Side-chain swaps in a nanobody against a DUF4399 domain-containing protein

The target, a DUF4399 domain-containing protein from Betaproteobacteria: MKLLKHLLICFSLAIPTSSALAADAAADGSITITSPADGVVLKSAMGNKVDFDVHLSAKDNHVHIYVDNQKPIVYQDVGRCPCSVDLPDLTPGKHTIAVKEATSSHALTGIQSIVTVTVK

The starting nanobody: QVQLVETGGGLVQTGGSLRLSCKASGRLSSFAAMGWFRQAPGKERDFVAKIEVALSRTTYADSVKGRFTISRDNASNMVYLLMNNLKPEDTAVYYCAATRWFSGYYDDEDDYDYWGQGTQVTVSS

Predicted starting complex, target first:
Amino acid sequence: MKLLKHLLICFSLAIPTSSALAADAAADGSITITSPADGVVLKSAMGNKVDFDVHLSAKDNHVHIYVDNQKPIVYQDVGRCPCSVDLPDLTPGKHTIAVKEATSSHALTGIQSIVTVTVK
Amino acid sequence: QVQLVETGGGLVQTGGSLRLSCKASGRLSSFAAMGWFRQAPGKERDFVAKIEVALSRTTYADSVKGRFTISRDNASNMVYLLMNNLKPEDTAVYYCAATRWFSGYYDDEDDYDYWGQGTQVTVSS
């Protein structure tokens, strides 16, 4: 008589740690939008700017600037940041403003900063 | 407001050379691309040459390839078009153009937002 062996299947739950967010900014480059503040109410459709600091992850990289995921402004004059770049006119309502690092071939690196604003 | 001003046009004999200059009022590194277009009398405005700023990649219309050279000087905010071996068919008003916006090719006038007033080039036989 042979005894039937039970096979135990163990499910392990891997809990990802959230500690990686702070460590990558200093080593691999960084972007910080300094104005407008996230959540701010802007009073005008015209004359808005995005102000930002950037530390490029490679010296030949540059930035793309997005409003509402439209085609971006391509901006390479980042050696003199803090930078200030004029935005297109913003219609009344909610908008996103994103500054994203790109390689010289325009591939996004994943280094970015994003704010949301409301235009009255 | 971005301003572009062309200089260096004039009258030249067939086989001659000219260098066009375009002064930008802002930093060239604030643009995605800069280019030259030309318009002959009674014709549409045609692409001549471009430089994509991030890659420093140059592209030319087939009719000028090997004869014309686009270049830039970031320190002086200048873009140049060196035109060698000029032909009567090169007679046109030449326009400098620039854009801040990402595009696939930058070889259509609709890709460009900023334009100079133009400079006349006349090639005599």

The site on the target comprises strand residues His62, His64, Ile73, Val74, Tyr75, Val85 and Asp86, and loop residues Lys71, Pro72, Gln76, Asp77, Leu87, Pro88, Ser104 and His106. Numbering runs sequentially along each chain, without an antibody scheme. Every structure and every effect on binding here comes from computation, not experiment. Each round makes swaps in the parent, the best nanobody so far.

1. What happens when S30F+A32F puts two aromatic rings into CDR1? Computed binding goes down sharply. In the parent, Ser30 lies against the target's Tyr75 and Ala32 against its Val74, but the variant cannot be placed reliably. There may be too little room for a ring at one or both positions. The parent stays.

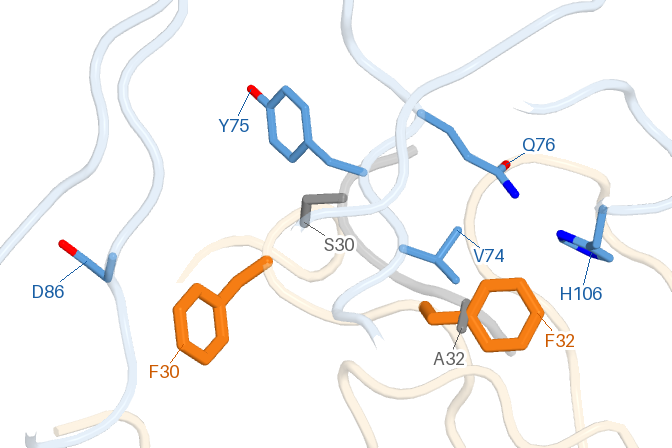
S30F+A32F near the target's Val74, Tyr75 and Gln76, with old side chains gray, new ones orange and target residues blue. Here and below, any dashes link polar atoms that lie close in one sampled model; the text goes by what most predictions agree on, which may be fewer bonds.

2. How does S29G+A54G+W101F, which trims a side chain in each CDR, fare? It is predicted to stabilize the complex and becomes the parent. Gly29 gives up serine's packing and its hydrogen bond to the target's Asp77, but keeps the backbone pairing with Gln76 and Asp77. Gly54 trades packing on Gln76 for a backbone hydrogen bond to it, and the nanobody's Val53 gains such a bond while Phe31 loses one. Trp101 spanned the target's Lys71, Pro72, Ile73 and Pro88, whereas Phe101 rests only on Ile73. Smaller residues may let the loops settle better, though no single swap can take the credit.

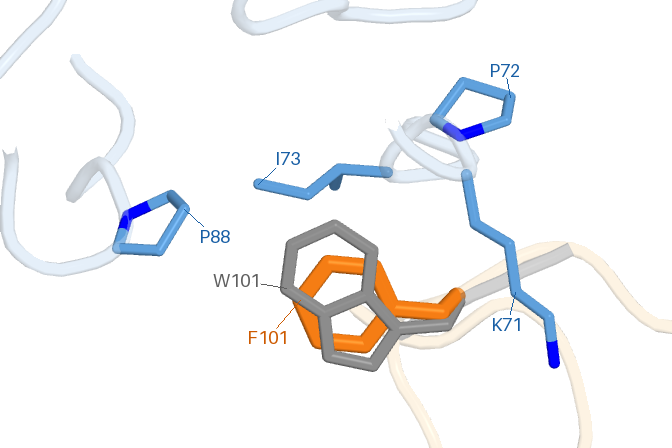
W101F beside the target's Lys71, Pro72, Ile73 and Pro88.

3. What follows from F31W+R100Y, in CDR1 and CDR3? The pair is predicted to destabilize the complex severely, and is dropped. The parent's Phe31 only grazes the target's Val74 and Gln76, whereas Arg100 lies along Ile73, pairs backbones with Val74 and hydrogen-bonds to the backbone of Asp86. The variant has no dependable pose. Tyrosine may lack arginine's flexible reach, or tryptophan may be too bulky.

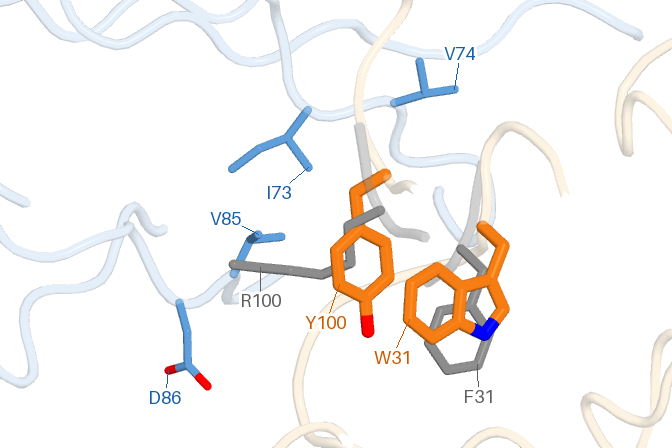
R100Y+F31W with the target's Ile73, Val74, Val85 and Asp86.

4. Which way does A32V+L55Q, in CDR1 and CDR2, move things? Computed binding goes far down, so the parent is kept. Its Ala32 touches the target's Val74 and its Leu55 touches Ser104, but the variant's position is uncertain. Valine adds a branch close to the backbone and glutamine makes a hydrophobic position polar, and this round cannot separate the two.

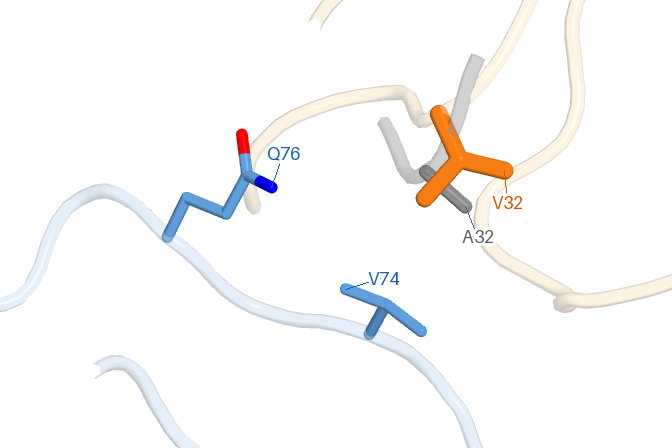
A32V next to the target's Val74 and Gln76.

5. What does G54P+F102I do, in CDR2 and CDR3? A large destabilization of the complex is predicted, and neither swap is kept. The parent's Gly54 makes a backbone hydrogen bond to the target's Gln76, while Phe102 pairs backbones with Pro72 and covers Pro72, Val74 and His106. No convincing arrangement emerges for the variant. Proline restricts the backbone and lacks an amide hydrogen, and isoleucine has less reach than phenylalanine, so either could be responsible.

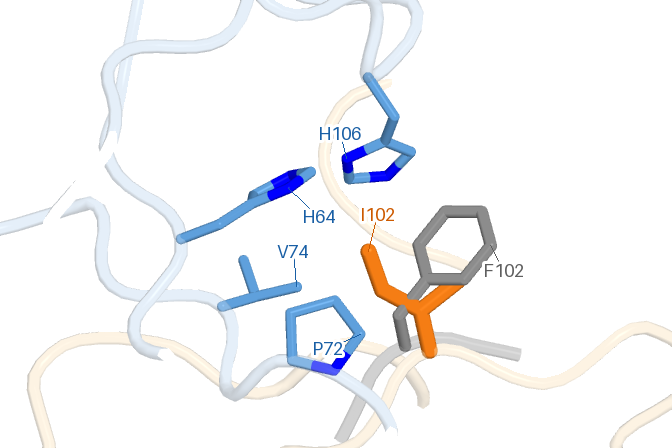
F102I among the target's His64, Pro72, Val74 and His106.

6. What comes of L55I+F102M, in the same two loops? Computed binding goes up, making this the new parent. Ile55 sits against the target's Ser104, as leucine did. Met102 retains the backbone bond to Pro72 and the packing on Pro72, Val74 and His106, and also reaches His64, while the nanobody's Val53 loses its bond to Gln76. Flexible methionine plausibly fits this patch better than a rigid ring, although isoleucine may contribute too.

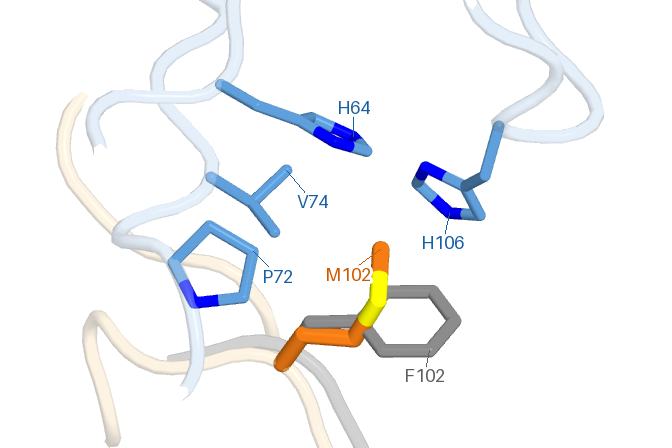
F102M among the target's His64, Pro72, Val74 and His106.

7. How does F101H, one CDR3 ring for another, turn out? It is predicted to destabilize the complex greatly and is set aside. Phe101 rests on the target's Ile73, but with histidine the nanobody finds no trustworthy placement. This lone swap suggests that a smaller, polar ring is a poor partner for that hydrophobic side chain.

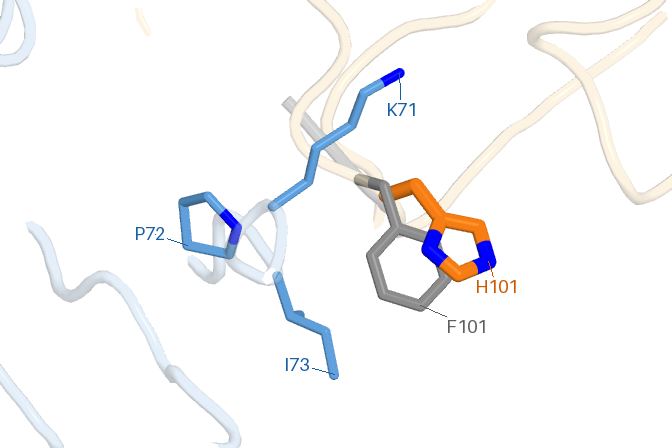
F101H, laid onto the parent's pose, near the target's Lys71, Pro72 and Ile73.

8. What is the effect of G29S+M102N, in CDR1 and CDR3? Computed binding goes down steeply, and the parent stands. Its Gly29 pairs backbones with the target's Gln76 and Asp77, and its Met102 fills the patch around Pro72 and Val74; the variant's contacts cannot be read with confidence. Since the starting design accommodates Ser29, short, polar Asn102 is the likelier cause.

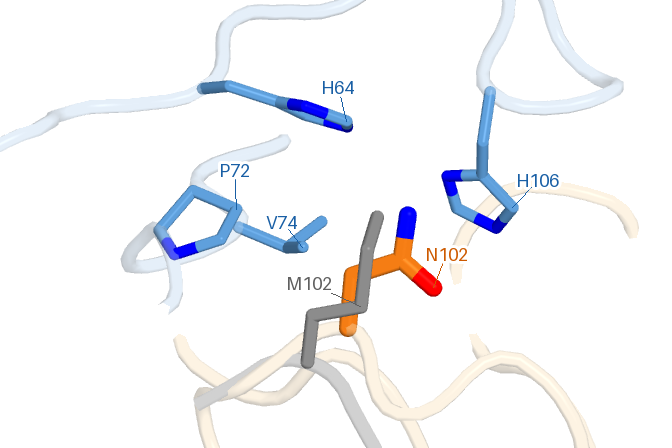
M102N with the target's His64, Pro72, Val74 and His106.

9. How does methionine do at the neighboring position, in F101M? The swap is predicted to destabilize the complex badly, so phenylalanine remains. Its contact with the target's Ile73 has no reliable counterpart in the variant. Methionine is hydrophobic, so that property alone seems insufficient. Tryptophan and phenylalanine both support a pose, unlike histidine and methionine, which points to a broad, largely nonpolar ring.

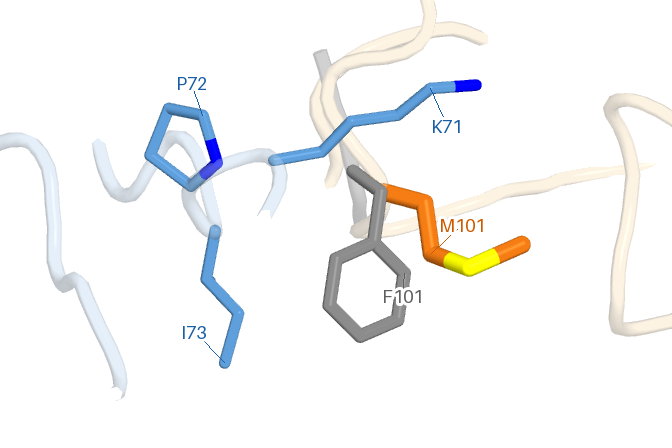
F101M, laid onto the parent's pose, near the target's Lys71, Pro72 and Ile73.

10. What happens when G29N+G54L+R100W enlarges a residue in each CDR? Computed binding goes down heavily, and all three swaps are discarded. In the parent, Gly29 holds the backbone of the target's Gln76 and Asp77, Gly54 now merely brushes Gln76, and Arg100 links Ile73, Val74 and Asp86. The variant's pose is unresolved. Crowding at either glycine or losing arginine's bond to Asp86 could account for this.

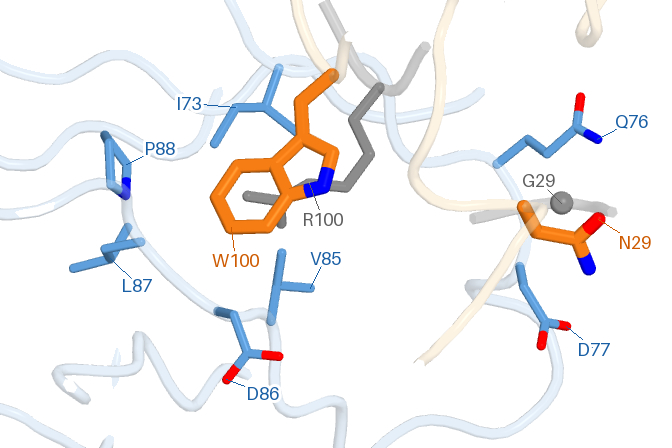
R100W+G29N with the target's Ile73, Gln76, Asp77 and Asp86.

11. What results from G29M+V53L, two larger hydrophobic residues in CDR1 and CDR2? The prediction is a strongly destabilized complex, leaving the parent unchanged. Gly29 bonds through its backbone to the target's Gln76 and Asp77, and Val53 hardly meets Gln76. The variant does not settle into a credible pose. Extra nonpolar bulk may suit this polar loop poorly, but the blame cannot be assigned to either swap.

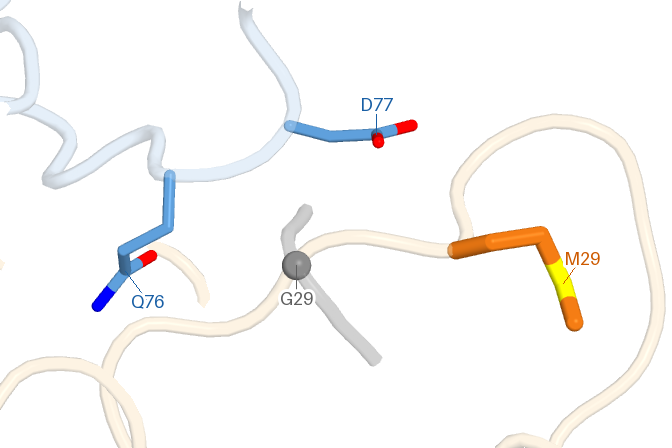
G29M, laid onto the parent's pose, by the target's Gln76 and Asp77.

12. How does A32I fare by itself in CDR1? Computed binding goes a long way down, and alanine stays. Its methyl group meets the target's Val74, whereas isoleucine leaves the nanobody without a secure placement. The space probably fits only a small side chain, which also agrees with the rounds containing Phe32 and Val32.

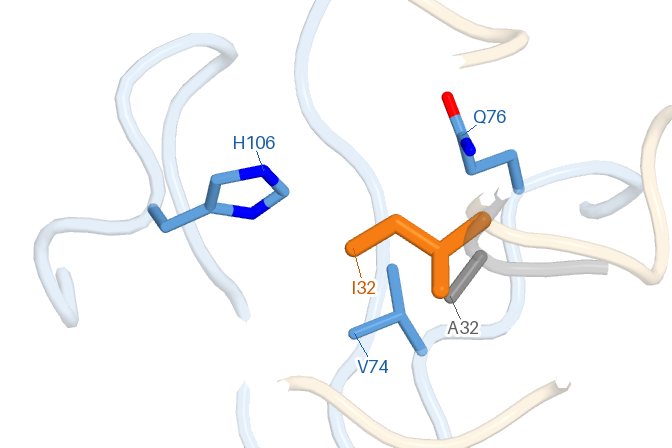
A32I near the target's Val74, Gln76 and His106.

13. What does R27F+F31H+I55V do across CDR1 and CDR2? It is predicted to destabilize the complex markedly and is not carried forward. The parent's Arg27 forms a salt bridge with the target's Asp77, though it also lies against the like-charged Arg80. Phe31 skims Val74 and Gln76, and Ile55 touches Ser104. No firm pose is found for the variant. Phenylalanine would remove the salt bridge along with the repulsion, a possible cost that is entangled with the other swaps.

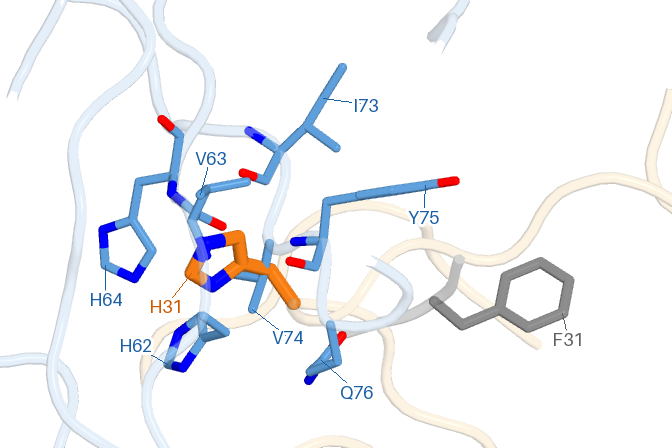
F31H, laid onto the parent's pose, near the target's His62, His64, Val74 and Gln76.

14. What follows from G29N+R100V+F101V, in CDR1 and CDR3? Down goes computed binding, by a wide margin, and the parent is retained. Its Gly29 pairs with the target's Gln76 and Asp77, while Arg100 and Phe101 both lean on Ile73. The variant's placement is doubtful. Valine can supply neither arginine's reach to Asp86 nor phenylalanine's flat face, and asparagine may add crowding, but none is tested alone.

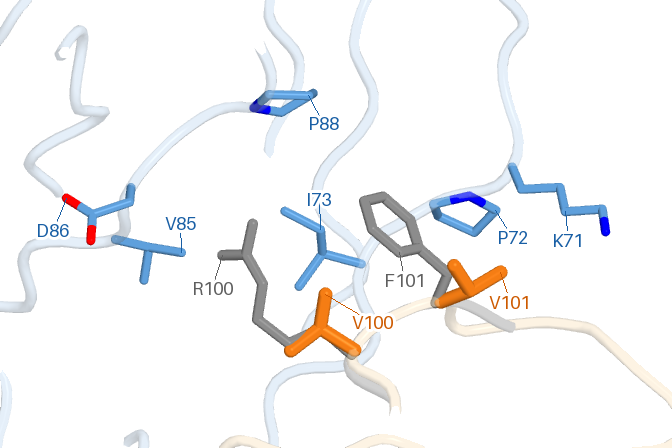
R100V+F101V with the target's Pro72, Ile73, Val85 and Asp86.

15. How does I55Q, a polar swap in CDR2, turn out? It is predicted to stabilize the complex and becomes the parent. Gln55 lies against the target's Ser104 just as isoleucine did, so the contacts do not explain the gain, though an amide may suit this polar surrounding better. The result also suggests that Val32 was the trouble in round 4, albeit in a different parent.

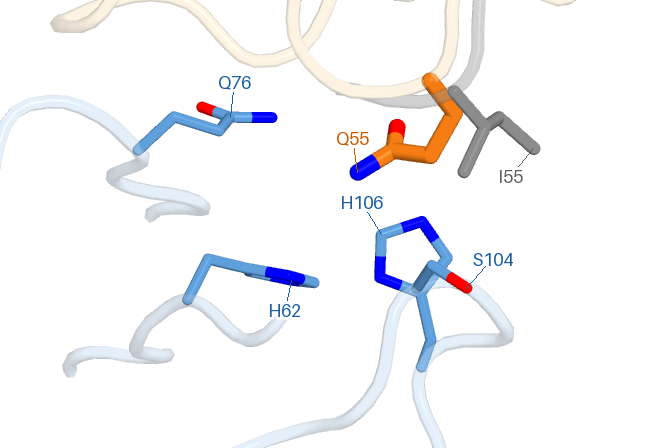
I55Q near the target's His62, Gln76, Ser104 and His106.

The best design overall carries S29G+A54G+L55Q+W101F+F102M relative to the start. Its computed binding is far higher, and its interface is modelled with confidence.

Its sequence: QVQLVETGGGLVQTGGSLRLSCKASGRLGSFAAMGWFRQAPGKERDFVAKIEVGQSRTTYADSVKGRFTISRDNASNMVYLLMNNLKPEDTAVYYCAATRFMSGYYDDEDDYDYWGQGTQVTVSS

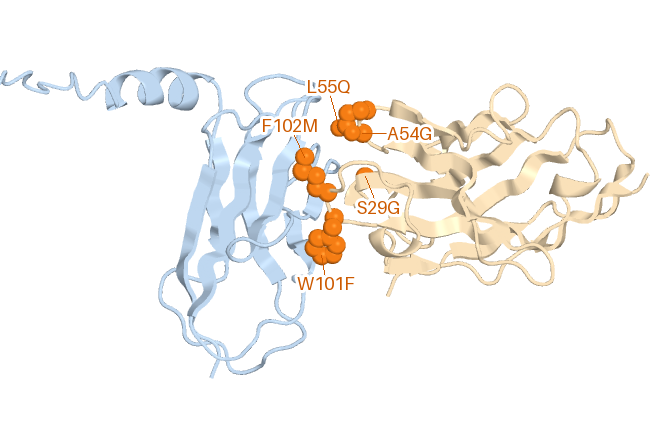
The whole final complex, with the target pale blue, the nanobody pale orange and side chains that differ from the start as orange spheres.

The predictions favor a nanobody that follows the target from Pro72 to Asp77, pairing backbones through positions 102, 100 and 29. In CDR3, they favor Arg100 reaching over Ile73 to Asp86, a broad nonpolar ring at 101 against Ile73, and a long hydrophobic side chain at 102, with methionine meeting His64, Pro72, Val74 and His106.

In CDR1, the favored design keeps Arg27 for the salt bridge to Asp77, and small residues elsewhere: Gly29, Ser30 against Tyr75 and Ala32 against Val74. In CDR2, it has a compact Gly54, a polar Gln55 against the target's Ser104, and the unchanged Glu52, which hydrogen-bonds to His106 in the final model.

The clearest things to avoid are isoleucine at 32 and histidine or methionine at 101, each tested alone. The predictions also lean against bulk at 29, 30 or 54, replacing either arginine, and a short polar residue at 102, though that evidence comes only from combined swaps.